The binder, a nanobody, covered a patch of a Flavobacteriaceae FeS assembly SUF system protein made up of the N-terminal helix, a neighboring strand with the loop leading into it, and a stretch of loops and short helices near the C-terminus. Nothing was tested at the bench: the structures and all effects on binding were computational predictions.

Target sequence: MENLEKENQIIDQLKMVYDPEIPVNVYDLGLIYDCKILAEDRVEILMTLTSPSCAMAGMIVDEVRERVSELDFIKKTTVELTWDPPWDKILMSDEALLLLGFM

Starting nanobody: QVQLQESGGGLVQAGGSLRLSCTTSGLFIGINAMSWFRQAPGEEREFVGAIMTRGSYTDYADSVKGRFTISRDNAKNTFYLQMNSLKTEDTAVYYCAATSTYITRDPDELDYWGQGTQVTVSS

Numbering runs sequentially along each chain, not by an antibody scheme, and every substitution was in the binder. At the start, CDR1 lay against target Glu7, Ile10, Ile11 and the strand around Cys35. CDR2 met target Tyr27 and the segment from Ile90 to Asp94, while CDR3 reached target Tyr33, Pro85 and Leu91. This design was the first running best.

## Mutant 1: positions 27 and 29

Applied to the running best, Leu27→Met/Ile29→Phe was predicted to disfavor binding. Leu27 had rested on target Glu7, Cys35, Lys36 and Ile37, and Ile29 on Glu7, Ile10, Ile11, Tyr27 and Cys35. The mutant had no reliable pose. Both replacements were hydrophobic, so shape may have mattered more than polarity.

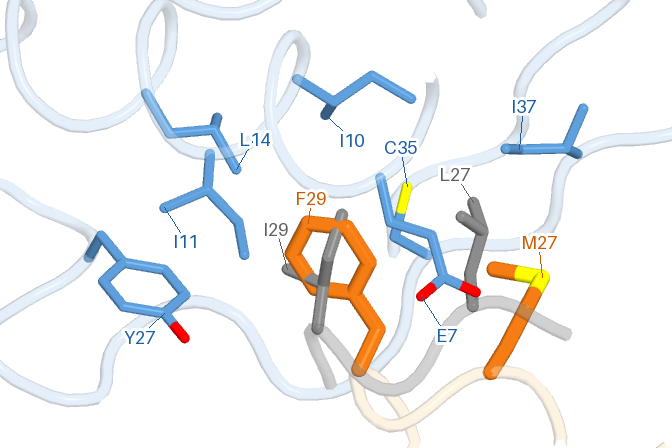
Leu27→Met/Ile29→Phe near target Glu7, Ile11 and Cys35, with old side chains gray, new ones orange and target residues blue. In every panel, a dashed line is a polar contact in that particular model; some don't hold up in repeat predictions, and the text doesn't count them.

## Mutant 2: positions 100 and 102

What Ser100→Trp/Tyr102→His produced was weaker predicted binding. Ser100 had touched target Tyr33, and Tyr102 had lain on Pro85 and Leu91. The new complex could not be modelled with confidence, leaving it unclear whether the bulky indole or the smaller, polar imidazole was responsible.

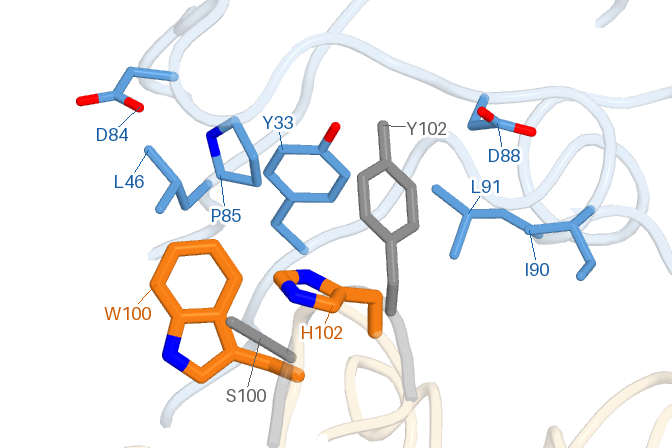
Ser100→Trp/Tyr102→His with target Tyr33, Pro85 and Leu91.

## Mutant 3: positions 32 and 54

Asn32→Leu/Arg54→Leu was unfavorable for predicted binding. Asn32 had touched target Leu91, while Arg54 had lain along target Tyr27 and Ser93 and hydrogen-bonded to the backbones of Tyr27 and Asp94. No dependable pose emerged. Leucine offers no side-chain hydrogen bonds, a possible handicap at either position.

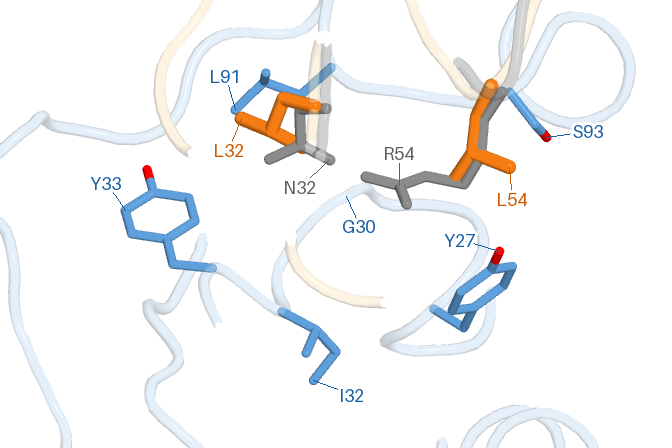
Asn32→Leu/Arg54→Leu laid onto the earlier design's pose, near target Tyr27, Leu91 and Ser93.

## Mutant 4: positions 32 and 55

Applied to the running best, Asn32→Tyr/Gly55→Ser strongly favored binding in the prediction. Where Asn32 had reached only target Leu91, tyrosine also covered Gly30 and Ile32 and hydrogen-bonded to the Ile32 backbone. Its ring and hydroxyl seemed well suited to a nonpolar spot with an available backbone group.

In CDR2, Gly55 had merely grazed target Asp94, whereas serine settled against Ser93. Binder Met52 also gained contact with target Ile90, and Arg54 a further hydrogen bond to Tyr27. The credit could not be divided, and both substitutions were carried forward in the new running best.

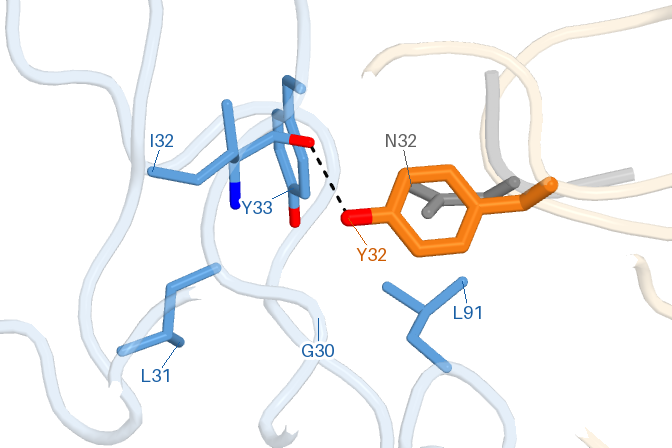
Asn32→Tyr with target Gly30, Ile32 and Leu91.

## Mutant 5: positions 26 and 54

What Gly26→Asp/Arg54→Gly produced was much weaker predicted binding, with no trustworthy pose. Gly26 had skirted target Asn3 and Glu7, so aspartate may have brought like charges together. Glycine at 54 also removed the whole side chain that had lain along target Tyr27 and Ser93.

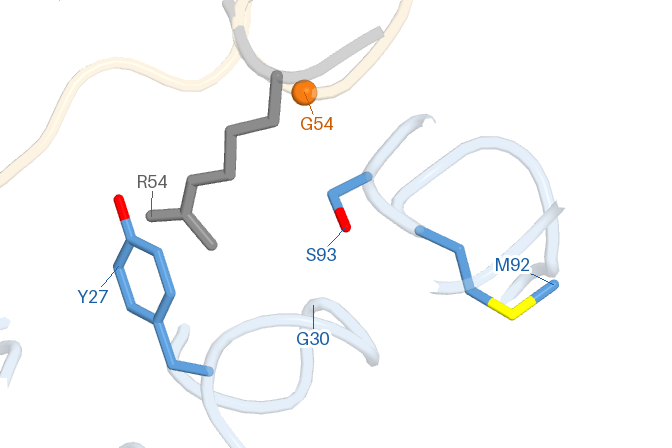
Arg54→Gly laid onto the earlier design's pose, near target Tyr27 and Ser93.

## Mutant 6: positions 30 and 102

Gly30→Ser/Tyr102→Phe was computed to be unfavorable for binding. Binder Gly30 had only brushed the target's strand, and serine now touched Asp34. Tyr102 had no persistent contact in the running best, whereas phenylalanine met target Asp88, Ile90 and Leu91. These added contacts did not explain the decline.

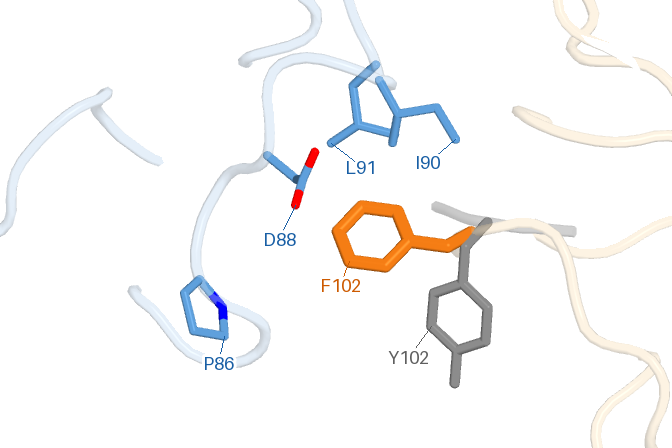
Tyr102→Phe with target Asp88, Ile90 and Leu91.

## Mutant 7: positions 29 and 30

Applied to the running best, Ile29→Phe/Gly30→Pro was predicted to disfavor binding heavily. Phenylalanine reached target Leu14 and Tyr27, but gave up isoleucine's packing on Glu7 and Ile10 and its backbone hydrogen bond to Glu7. Proline made no lasting contact, and binder Leu27 came away from target Glu7, Lys36 and Ile37. The larger ring, the rigid proline or both probably displaced CDR1.

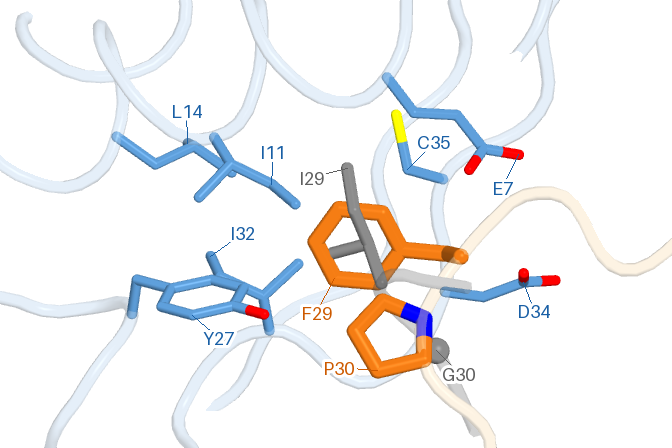
Ile29→Phe/Gly30→Pro with target Glu7, Leu14, Tyr27 and Cys35.

## Mutant 8: positions 28 and 55

What Phe28→Asn/Ser55→Gly produced was far weaker modelled binding, and the pose became uncertain. Reverting to glycine removed the side chain that had met target Ser93. Phe28 had bonded to target Glu7 through its backbone, which asparagine shares, so any harm there was presumably indirect, perhaps through loop shape.

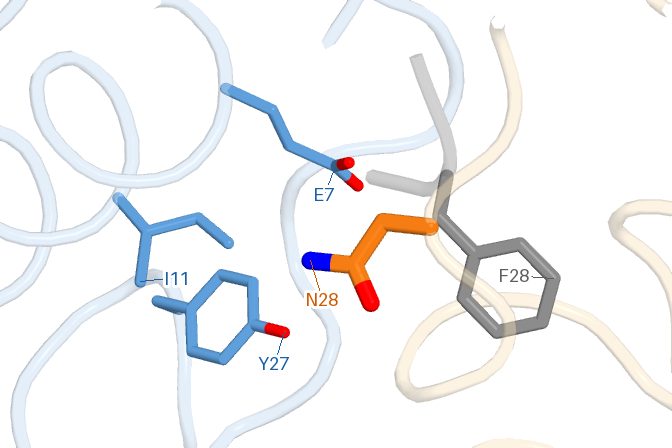
Phe28→Asn laid onto the earlier design's pose, near target Glu7 and Ile11.

## Mutant 9: positions 32 and 55

Tyr32→Asn/Ser55→Arg was highly unfavorable for predicted binding. Asparagine kept target Leu91 but lost Gly30 and Ile32. Arginine extended beyond serine's contact with target Ser93, touching Ile90 and Met92 and bonding to the Ile90 backbone. Meanwhile binder Ile29 lost its hydrogen bond to target Glu7, Arg54 one to Tyr27, and Tyr57 its contact with Ile90. The local gain apparently could not offset these losses.

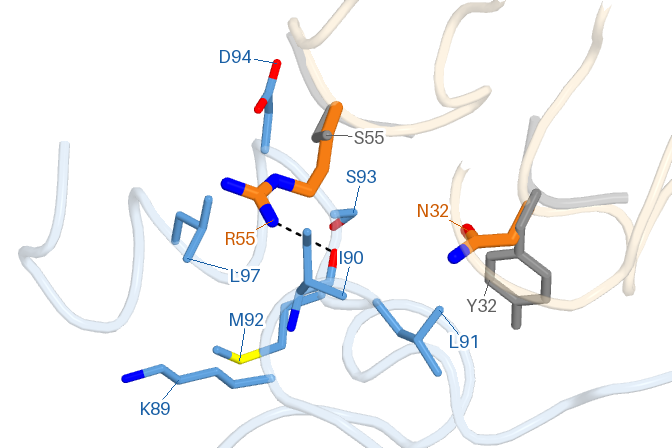
Tyr32→Asn/Ser55→Arg with target Ile90, Leu91, Met92 and Ser93.

## Mutant 10: positions 27 and 32

Applied to the running best, Leu27→Gly/Tyr32→Lys was expected to disfavor binding. Glycine exchanged leucine's packing for a backbone hydrogen bond to target Glu7, while binder Ile29 lost its own. Lysine bonded to the backbones of target Ile32 and Tyr33 and kept Leu91, but did not cover Gly30 and Ile32 as tyrosine had. Hydrogen bonds seemed a poor replacement for nonpolar packing here.

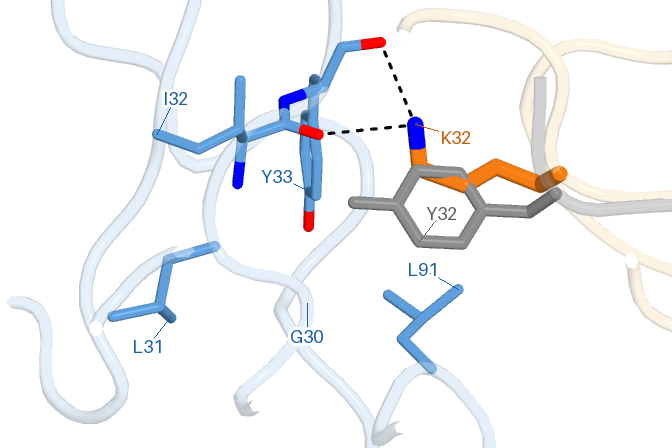
Tyr32→Lys with target Ile32, Tyr33 and Leu91.

## Mutant 11: positions 26 and 57

What Gly26→Lys/Tyr57→Phe produced was much weaker computed binding, without a credible pose. Phenylalanine retained the ring that had rested on target Ile90, and lysine might have complemented target Glu7, so the old contacts offered little explanation. Since both mutants at 26 fared badly, the loop may have needed glycine's flexibility there.

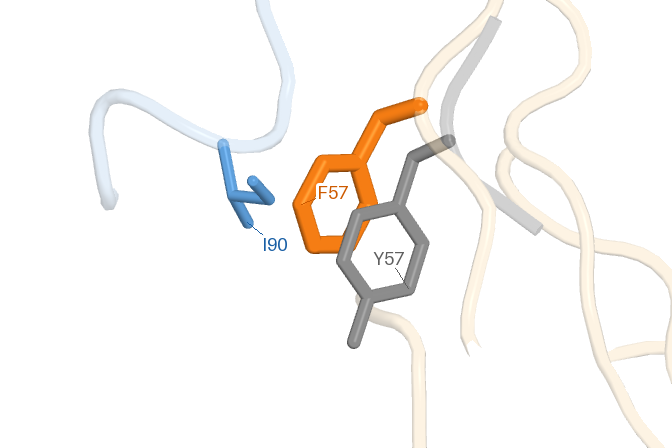
Tyr57→Phe beside target Ile90.

## Mutant 12: positions 27 and 32

Leu27→Phe/Tyr32→Glu was predicted to be very unfavorable for binding, and the binder could not be placed reliably. Phenylalanine may have fitted leucine's site by target Cys35 and Ile37 poorly. Glutamate put a charge where tyrosine's ring had met target Ile32 and Leu91, and it could not normally donate a hydrogen bond to a backbone carbonyl.

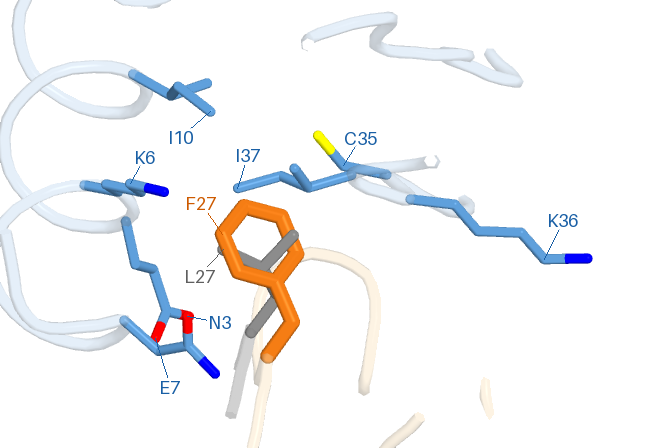
Leu27→Phe with target Glu7, Cys35, Lys36 and Ile37.

## Mutant 13: positions 100 and 101

Applied to the running best, Ser100→His/Thr101→Tyr favored binding in the prediction. Ser100 had no stable contact in that design, but histidine hydrogen-bonded to the backbone of target Tyr33 and rested against Asp34. Thr101 had touched target Tyr33 and Pro85, whereas tyrosine lay on Pro85 and Leu91 and bonded to the Pro86 backbone.

Binder Asn77, in the framework, also gained a hydrogen bond to target Glu7. The longer, polar rings plausibly let CDR3 span a gap, though neither was tried alone. The pair was kept in the new running best.

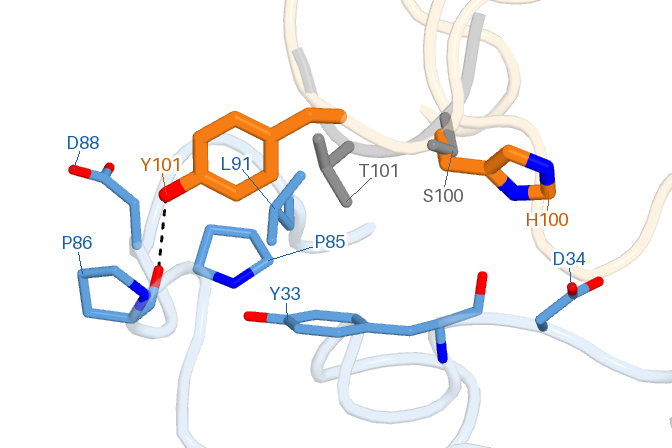
Ser100→His/Thr101→Tyr with target Tyr33, Asp34, Pro85, Pro86 and Leu91.

## Mutant 14: positions 32 and 102

What Tyr32→Val/Tyr102→Trp produced was weaker predicted binding. Valine touched only target Leu91, losing tyrosine's packing and hydrogen bonds at Gly30 and Ile32. Tyr102 by now lay on target Asp88, Ile90 and Leu91, and tryptophan held none of them. Binder Tyr101 also shifted from target Leu91 to Tyr33. Valine was probably too short, and tryptophan perhaps too broad.

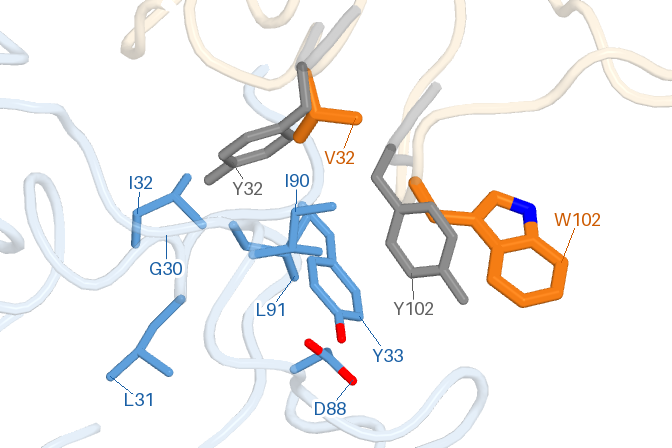
Tyr32→Val/Tyr102→Trp with target Gly30, Ile32, Ile90 and Leu91.

## Mutant 15: positions 28 and 54

Phe28→Ile/Arg54→Lys was favorable for predicted binding. Isoleucine preserved the backbone hydrogen bond to target Glu7. Lysine kept arginine's packing on target Tyr27 and Ser93 and the main-chain bond with Asp94, but dropped the hydrogen bonds to Tyr27. Binder Leu27 also lost target Lys36. The contacts did not account for the gain, although they suggested that arginine's bonds to Tyr27 were dispensable. This mutant became the running best.

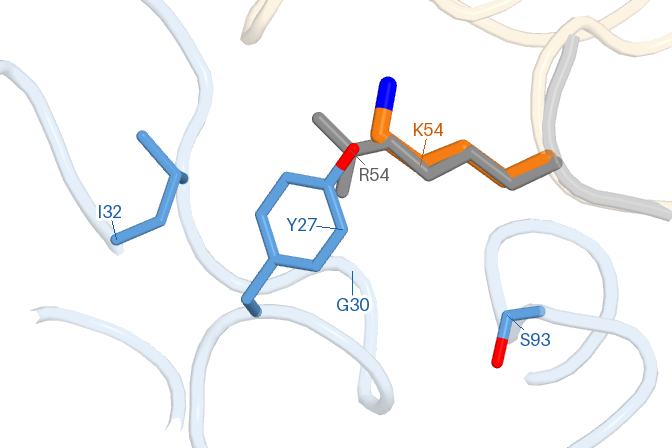
Arg54→Lys with target Tyr27 and Ser93.

## Mutant 16: positions 27 and 52

Applied to the running best, Leu27→Lys/Met52→Phe was computed to disfavor binding sharply. Lysine traded leucine's packing for salt bridges with target Glu7 and Asp34 and a hydrogen bond to the Cys35 backbone. At 52, contact moved from target Leu91 to Ile90. Binder Ile28 gained packing on the target's first helix, but Ile29 and Tyr32 both came off target Ile32. Exposed salt bridges often yield little and may not have repaid the disturbed packing.

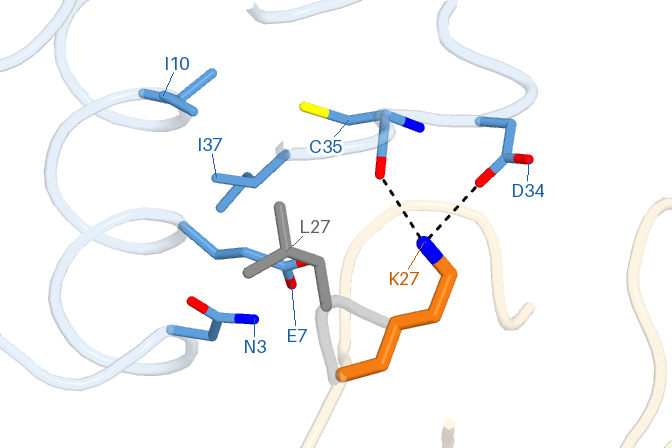
Leu27→Lys with target Glu7, Asp34 and Cys35.

## Mutant 17: positions 32 and 55

What Tyr32→Phe/Ser55→Thr produced was far weaker predicted binding. Lacking the hydroxyl, phenylalanine lost the hydrogen bonds to the backbones of target Gly30 and Ile32, and its packing shifted from Ile32 to Tyr33. Threonine met target Ser93 and Asp94 as serine had, yet binder Met52 lost target Leu91, Ser56 a hydrogen bond to Asp94, and Tyr57 its hold on Ile90. Either substitution could have caused the drop.

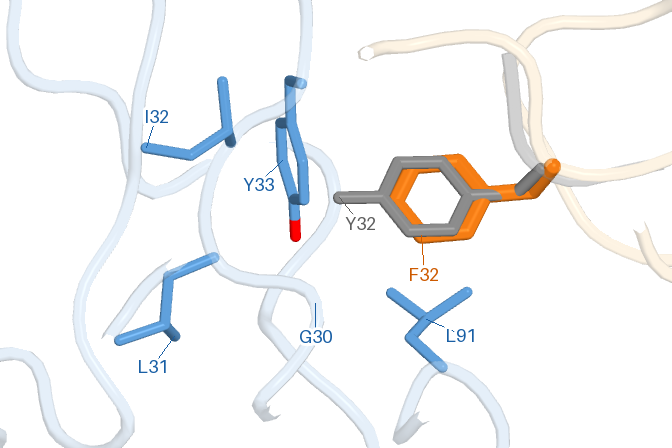
Tyr32→Phe with target Gly30, Ile32, Tyr33 and Leu91.

## Mutant 18: positions 55 and 102

Ser55→Thr/Tyr102→Phe was strongly unfavorable for modelled binding. Phenylalanine kept target Ile90 but lost Asp88 and Leu91. Threonine preserved serine's contacts, and Lys54 gained a bond to the backbone of target Tyr27, but Met52 and Tyr57 again left target Leu91 and Ile90. Those losses in both threonine mutants suggested that its extra methyl shifted CDR2.

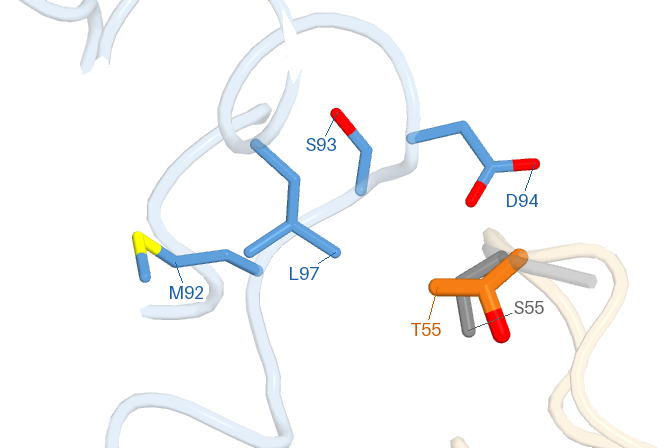
Ser55→Thr with target Ser93 and Asp94.

## Mutant 19: positions 27 and 29

Applied to the running best, Leu27→Gly/Ile29→Gln was predicted to disfavor binding severely, and no convincing pose remained. Glycine removed the side chain resting on target Cys35 and Ile37, while glutamine brought a polar amide to isoleucine's site among target Ile10, Ile11 and Ile32. CDR1 had probably lost its hydrophobic anchor.

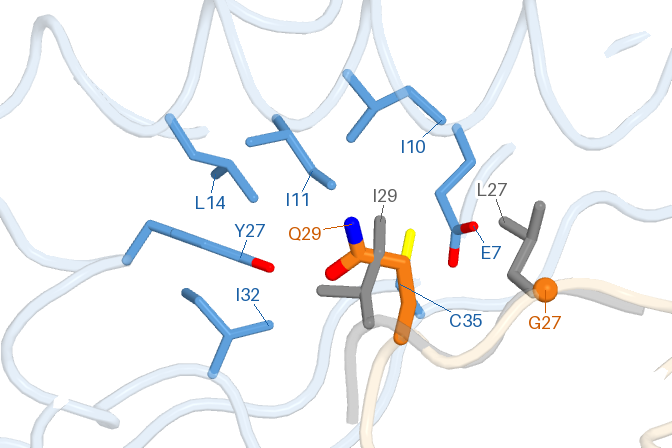
Leu27→Gly/Ile29→Gln laid onto the earlier design's pose, near target Glu7, Ile10, Ile11 and Cys35.

## The final design and its interface

The best design overall was mutant 15, which carried Phe28→Ile/Asn32→Tyr/Arg54→Lys/Gly55→Ser/Ser100→His/Thr101→Tyr. Its interface was modelled with confidence, and its predicted binding was far better than that of the starting nanobody.

Final sequence: QVQLQESGGGLVQAGGSLRLSCTTSGLIIGIYAMSWFRQAPGEEREFVGAIMTKSSYTDYADSVKGRFTISRDNAKNTFYLQMNSLKTEDTAVYYCAATHYYITRDPDELDYWGQGTQVTVSS

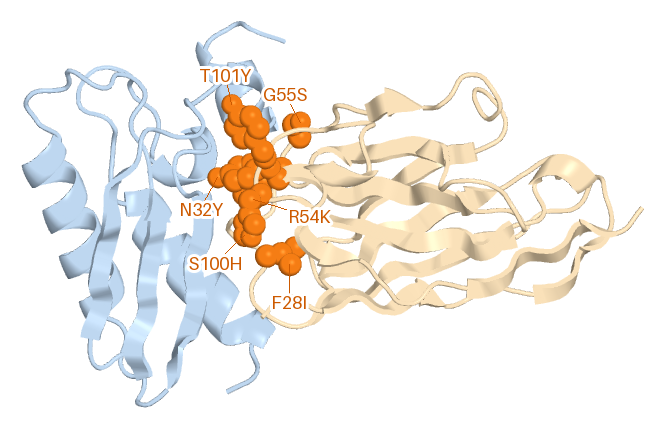
The whole final complex, with the target pale blue, the binder pale orange and side chains that differ from the start as orange spheres.

Because substitutions came in pairs, the preferences at single positions remained inferences. In CDR1, the predictions favored branched aliphatic side chains, Leu27 and Ile29, between the target's first helix and its strand, with the backbone of binder positions 28 and 29 bonding to target Glu7. At 32 they favored tyrosine, whose ring covered target Ile32 and Leu91 while its hydroxyl reached the backbone.

In CDR2, they favored lysine at 54 along target Tyr27, small serines at 55 and 56 by target Ser93 and Asp94, and Met52 and Tyr57 on target Leu91 and Ile90. In CDR3, they favored polar rings: His100 and Tyr101 bonding to the target's backbone, and Tyr102 lying on target Ile90 and Leu91.

The predictions argued against aromatic or charged residues or glycine at binder position 27, phenylalanine or glutamine at 29, anything larger than serine at 55, and replacing Gly26, Gly30 or the tyrosines at 32 and 102. Above all, they disfavored new contacts gained at the expense of the existing nonpolar packing.